Designing a minibinder against a DNA-deoxyinosine glycosylase

The site on this DNA-deoxyinosine glycosylase from Reinekea posed a problem of mixed chemistry. Its loops and short helical stretches placed basic side chains and serine hydroxyls beside leucine, proline and alanine. A binder had to cover the nonpolar patches without leaving buried polar groups unpaired.

Target sequence: MSDLIQSFSVASGKAPTTLILGSIPGVASLEASQYYAHPRNAFWPIVCAYYGIDINQDYNVRLEQLNQNGVALWDVLKNAERKGSLDSAIKKHSIIANPIDQWLATQERVKKILLNGGTAKKEFMRHFASYIKNRDIDVIACPSTSPAYAAMRFEEKQQRWHAALSKC

Starting binder, 81 residues: SNLKRLLSKMTVKEIFELAREKIREYRRTGDERILEALYDIFSYLEKYLLKALKKEGMDIETVNRYYDEYYEILKEFEKAL

The binder faced the site with helices 3 and 4, and every change below was made in the binder. All structures and binding outcomes were computed, and none came from experiment.

1. Following Y39L and K75N, the target was predicted to be bound about as well as by the starting design. On helix 3, Y39 had hydrogen-bonded to the target's S88 and lain against S88 and A89, whereas leucine touched only A89. On helix 4, position 75 lost the target's A150. A new hydrogen bond from binder E78 to S88 may have compensated. Neither change was kept.

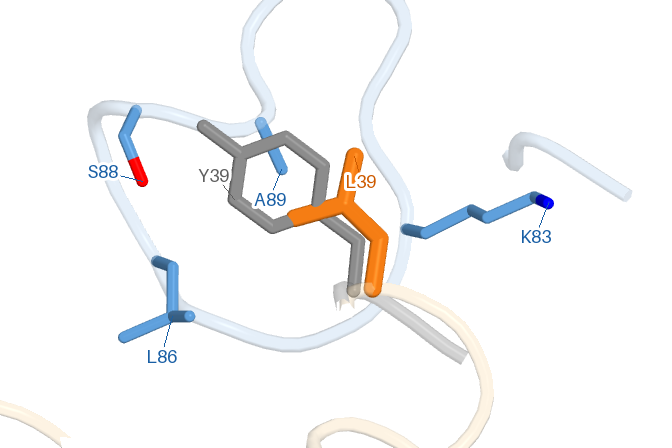
Y39L beside target S88 and A89, with the old side chain gray, the new one orange and target residues blue. These views use one predicted model apiece and draw its polar contacts as dashes; a bond that most other predictions lack is treated as absent in the text.

2. The K4Y, Y39F mutant performed better in prediction than the starting design. Position 4, on helix 1, had no steady target contact before or after. Phenylalanine gave up the hydrogen bonds but still covered the target's S88 and A89, and also met K83. An aromatic face plausibly suited this patch, although K4Y may have contributed indirectly. Both changes were carried forward.

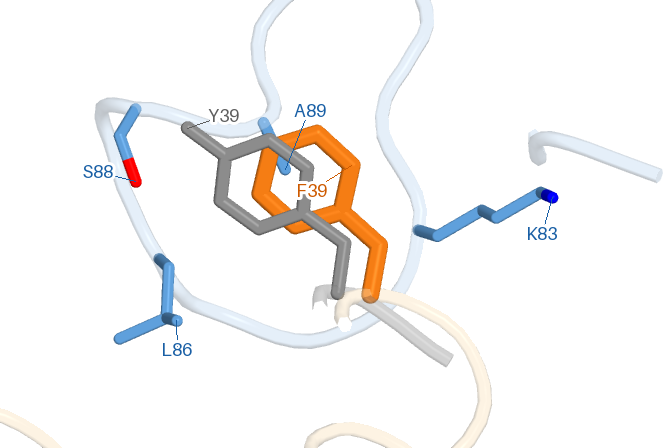
Y39F beside target K83, S88 and A89.

3. E36D with L50E was predicted to be highly unfavorable, yielding no reliable complex. On helix 3, E36 had formed salt bridges with the target's K83 and K91, while L50 had rested on its A28. Aspartate has a shorter reach, and glutamate put a charge at a nonpolar contact. Either could explain the loss, and both were discarded.

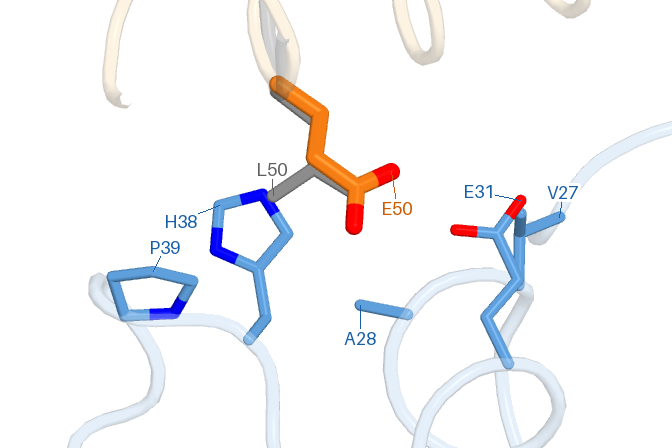
L50E, overlaid on the earlier pose, near target A28, E31 and P39.

4. For S43T with E46M, predicted binding deteriorated sharply, and the binder could not be placed with confidence. On helix 3, S43 had grazed the target's G84. E46 had lain against the target's V27 and S85, hydrogen-bonding to both the side chain and backbone of S85. Methionine could not reproduce those bonds, and branched threonine may have crowded the loop. Neither was kept.

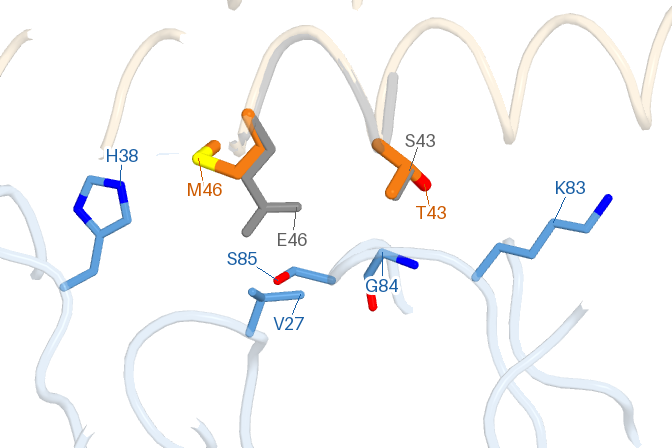
E46M and S43T, overlaid on the earlier pose, near target V27, G84 and S85.

5. When N64E and Y67F were introduced, the predicted complex was far weaker, with no dependable arrangement. On helix 4, N64 had hydrogen-bonded to the target's R40, while Y67 had hydrogen-bonded to H38 and pressed against both residues. Altering two neighboring polar contacts at once may have unsettled this region. The pair was set aside.

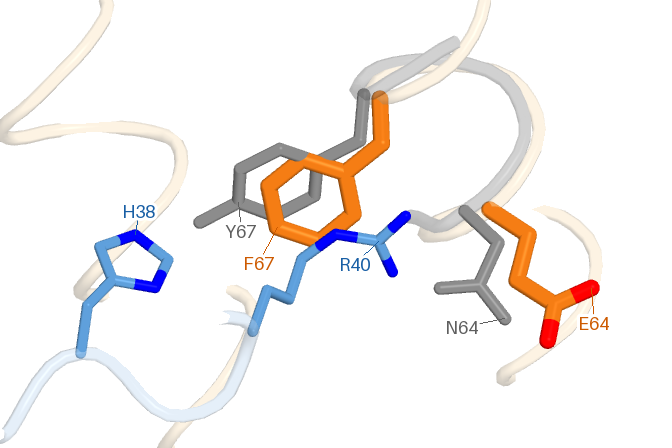
Y67F and N64E, overlaid on the earlier pose, beside target H38 and R40.

6. Carrying K13P and S43A, the binder improved in predicted binding over the best design so far. Position 13, on helix 2, stayed out of steady contact. A43 brushed the target's K83 and G84, and binder K75 gained contact with target A151. Alanine is small and favors helices, while proline might have stiffened the fold, but these light contacts did not establish a cause. Both changes were kept.

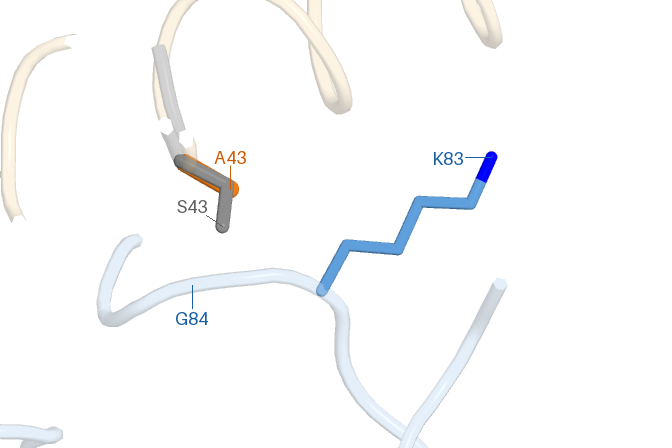
S43A beside target K83 and G84.

7. Following N64E and Y67F on this updated background, the target was predicted to be bound worse than by the best design so far. This time a complex could be modelled. E64 made a salt bridge and a backbone hydrogen bond with the target's R40, and F67 lay against H38 and R40. Binder Y71 moved its hydrogen bond from R40 to H38, while binder E46 lost part of its hold on target S85. The new salt bridge apparently did not offset the losses, and the pair was dropped.

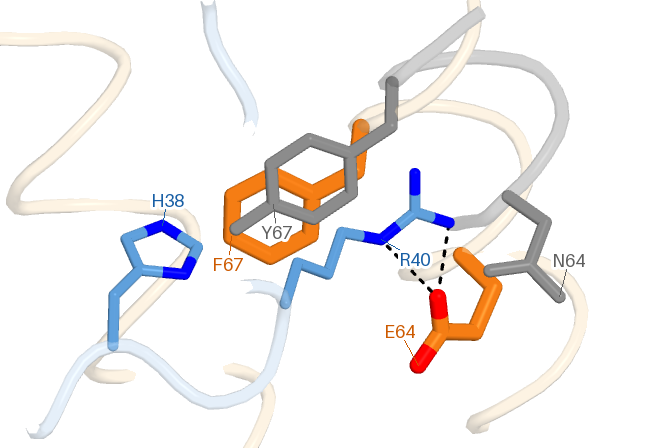
Y67F and N64E beside target H38 and R40.

8. The F42W, A43W mutant performed far worse in prediction than the best design so far, giving no trustworthy complex. On helix 3, F42 had rested on the target's L86, and A43 had just reached K83 and G84. Two adjacent indole rings probably demanded more room than this loop allowed. Neither was kept.

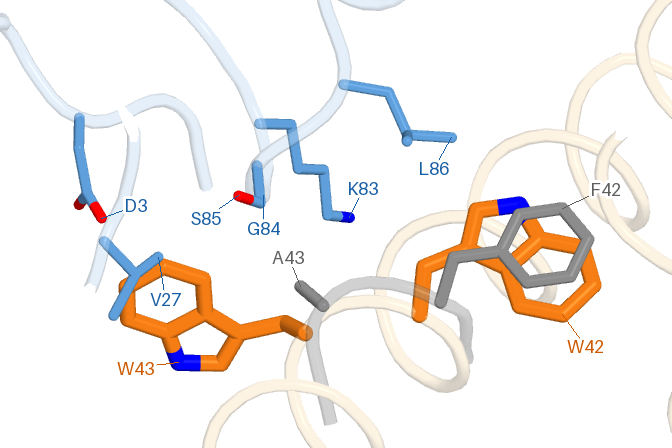
A43W and F42W near target K83, G84, S85 and L86.

9. K47F with L50K was predicted to be strongly unfavorable, leaving the binder's placement uncertain. On helix 3, K47 had leaned on the target's V27 and L50 on its A28. Both charges at position 50 had now accompanied large losses, suggesting a need for a nonpolar side chain, although neither was tested alone. Both changes were discarded.

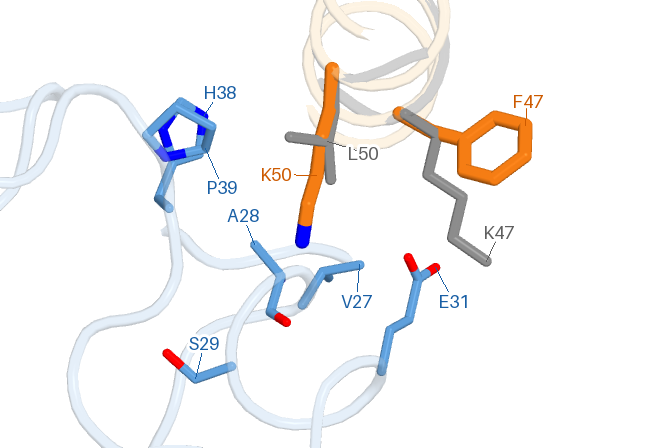
L50K and K47F, overlaid on the earlier pose, near target V27, A28 and E31.

10. For Y67F with L74I, predicted binding improved greatly. F67 lost its hydrogen bond to the target's H38 but stayed against H38 and R40. Binder Y71 left its bond with R40 to hydrogen-bond to H38 and lie against it. Farther along helix 4, I74 covered the target's L86 and A148 as leucine had, while binder E46 drew back from target V27 and S85 somewhat. Mutant 7 had shown the same hydrogen-bond switch and fared worse, so that switch alone could not explain the gain. Isoleucine's shape may have helped. Both changes were carried forward.

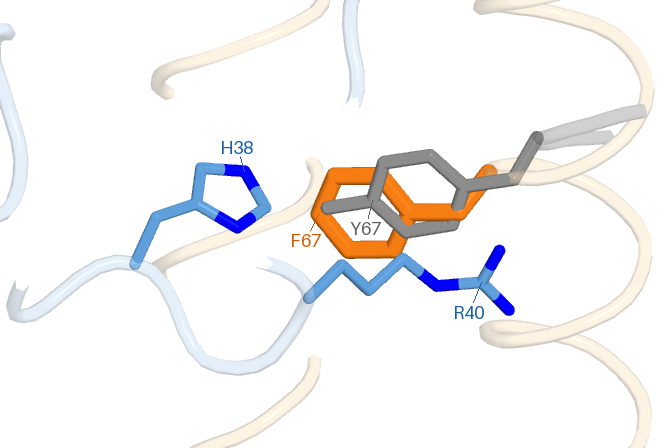
Y67F beside target H38 and R40.

11. When L7M and E61A were introduced, the predicted complex was about as tight as that of the best design so far. Neither position 7 on helix 1 nor position 61 on helix 4 had a steady target contact before or after, consistent with the lack of effect. Neither change was kept.

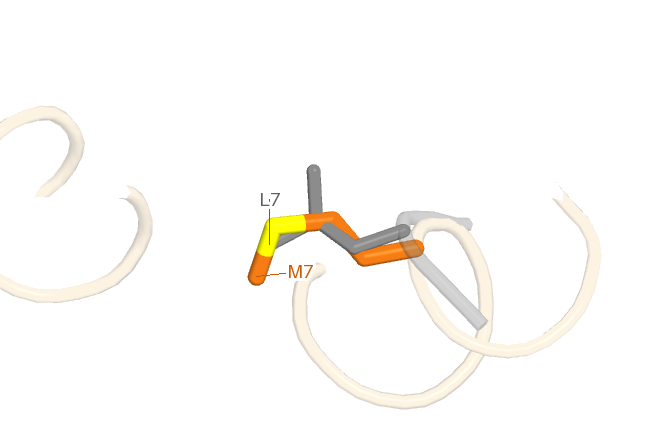
L7M, with no target residue close enough to be drawn.

12. Carrying I60L and N64E, the binder was essentially unchanged in predicted binding. Position 60, on helix 4, made no steady target contact. E64 retained the backbone hydrogen bond to the target's R40 and added a salt bridge, whose benefit may have been cancelled by the cost of shedding water. Glutamate thus seemed tolerable here, despite mutants 5 and 7, but the pair was not adopted.

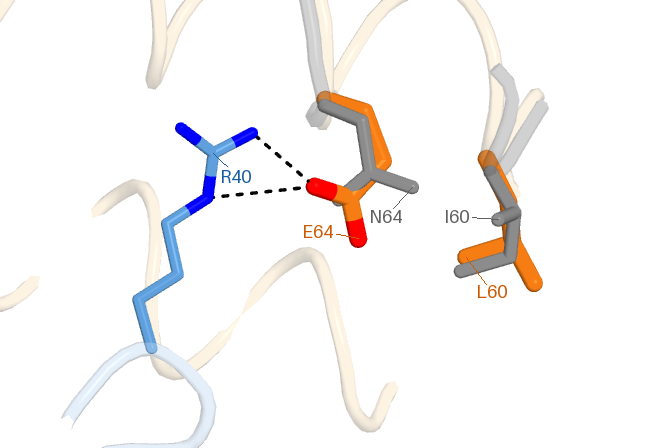
N64E and I60L near target R40.

13. Following E36A and Y71E, the target was predicted to be bound far worse than by the best design so far. A36 lost the salt bridge to the target's K83, and binder F39 also lost touch with that lysine. On helix 4, Y71 had spanned the target's H38, P147 and A148. Glutamate kept only P147 and paired with R40, probably a poor exchange for a broad ring. Both changes were discarded.

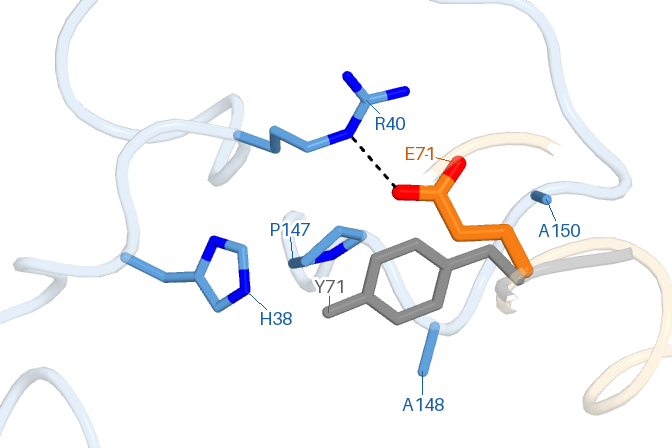
Y71E among target H38, R40, P147 and A148.

14. The E36R, F39V mutant performed far worse in prediction than the best design so far, with no convincing binding arrangement. Arginine put a positive charge where E36 had paired with the target's K83. Valine offered less surface than F39 had spread over K83, S88 and A89. Repulsion and lost coverage were both plausible causes. Neither change was kept.

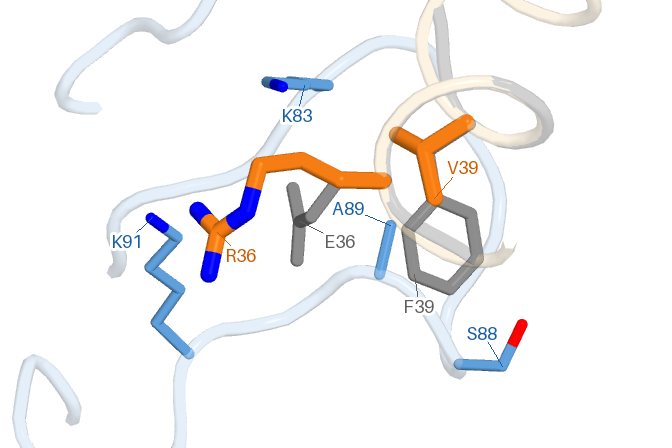
F39V and E36R, overlaid on the earlier pose, near target K83, S88, A89 and K91.

15. F42S with N64G was predicted to be unfavorable. S42 only grazed the target's L86. G64 preserved the backbone hydrogen bond to target R40, but glycine tends to loosen helices. Binder F39, L50 and F67 lost contact with target K83, H38 and R40, respectively, and a new salt bridge from binder K54 to target E31 apparently did not compensate. The pair was dropped.

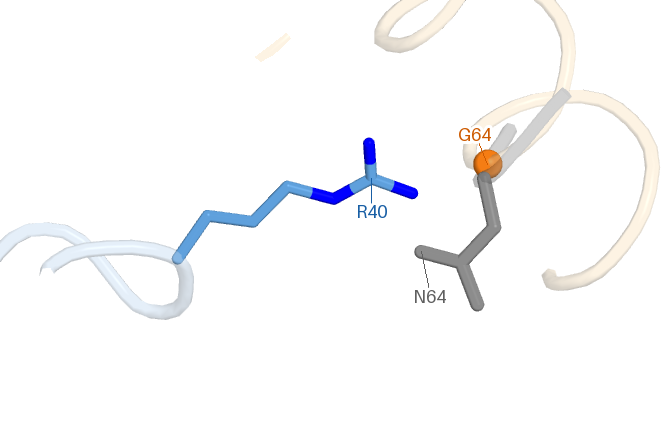
N64G beside target R40.

The best design overall was mutant 10, carrying K4Y, K13P, Y39F, S43A, Y67F and L74I. It was predicted to bind far better than the starting design, with a confidently modelled interface.

Final sequence: SNLYRLLSKMTVPEIFELAREKIREYRRTGDERILEALFDIFAYLEKYLLKALKKEGMDIETVNRYFDEYYEIIKEFEKAL

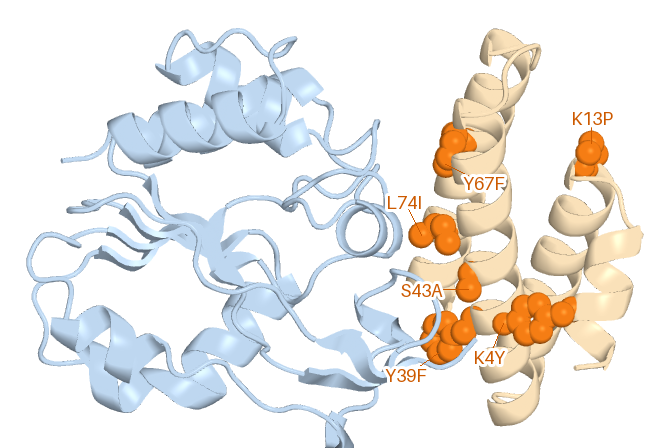
The final complex, with the target pale blue, the binder pale orange and the changed side chains as orange spheres.

The predictions favored nonpolar coverage supported by polar partners, though paired changes left individual contributions uncertain. On binder helix 3, they favored phenylalanine at 39 over the target's K83, S88 and A89, phenylalanine at 42 against L86, a small residue at 43, and leucine at 50 against A28, H38 and P39. Binder E36 and D40 paired with target K83, binder E46 with target S85, and binder K47 with target E31.

On helix 4, they favored phenylalanine at 67 against the target's H38 and R40, together with isoleucine at 74 against L86 and A148. Tyrosine at 71 linked the target's H38, P147 and A148. Binder D68 supplied a salt bridge to target R40, and an extra one from position 64 brought no evident benefit. The predictions argued against shortening, removing or reversing the acid at 36, losing the acid at 46, charging position 50, crowding 42 and 43, or replacing the rings at 42 and 71 with smaller polar side chains.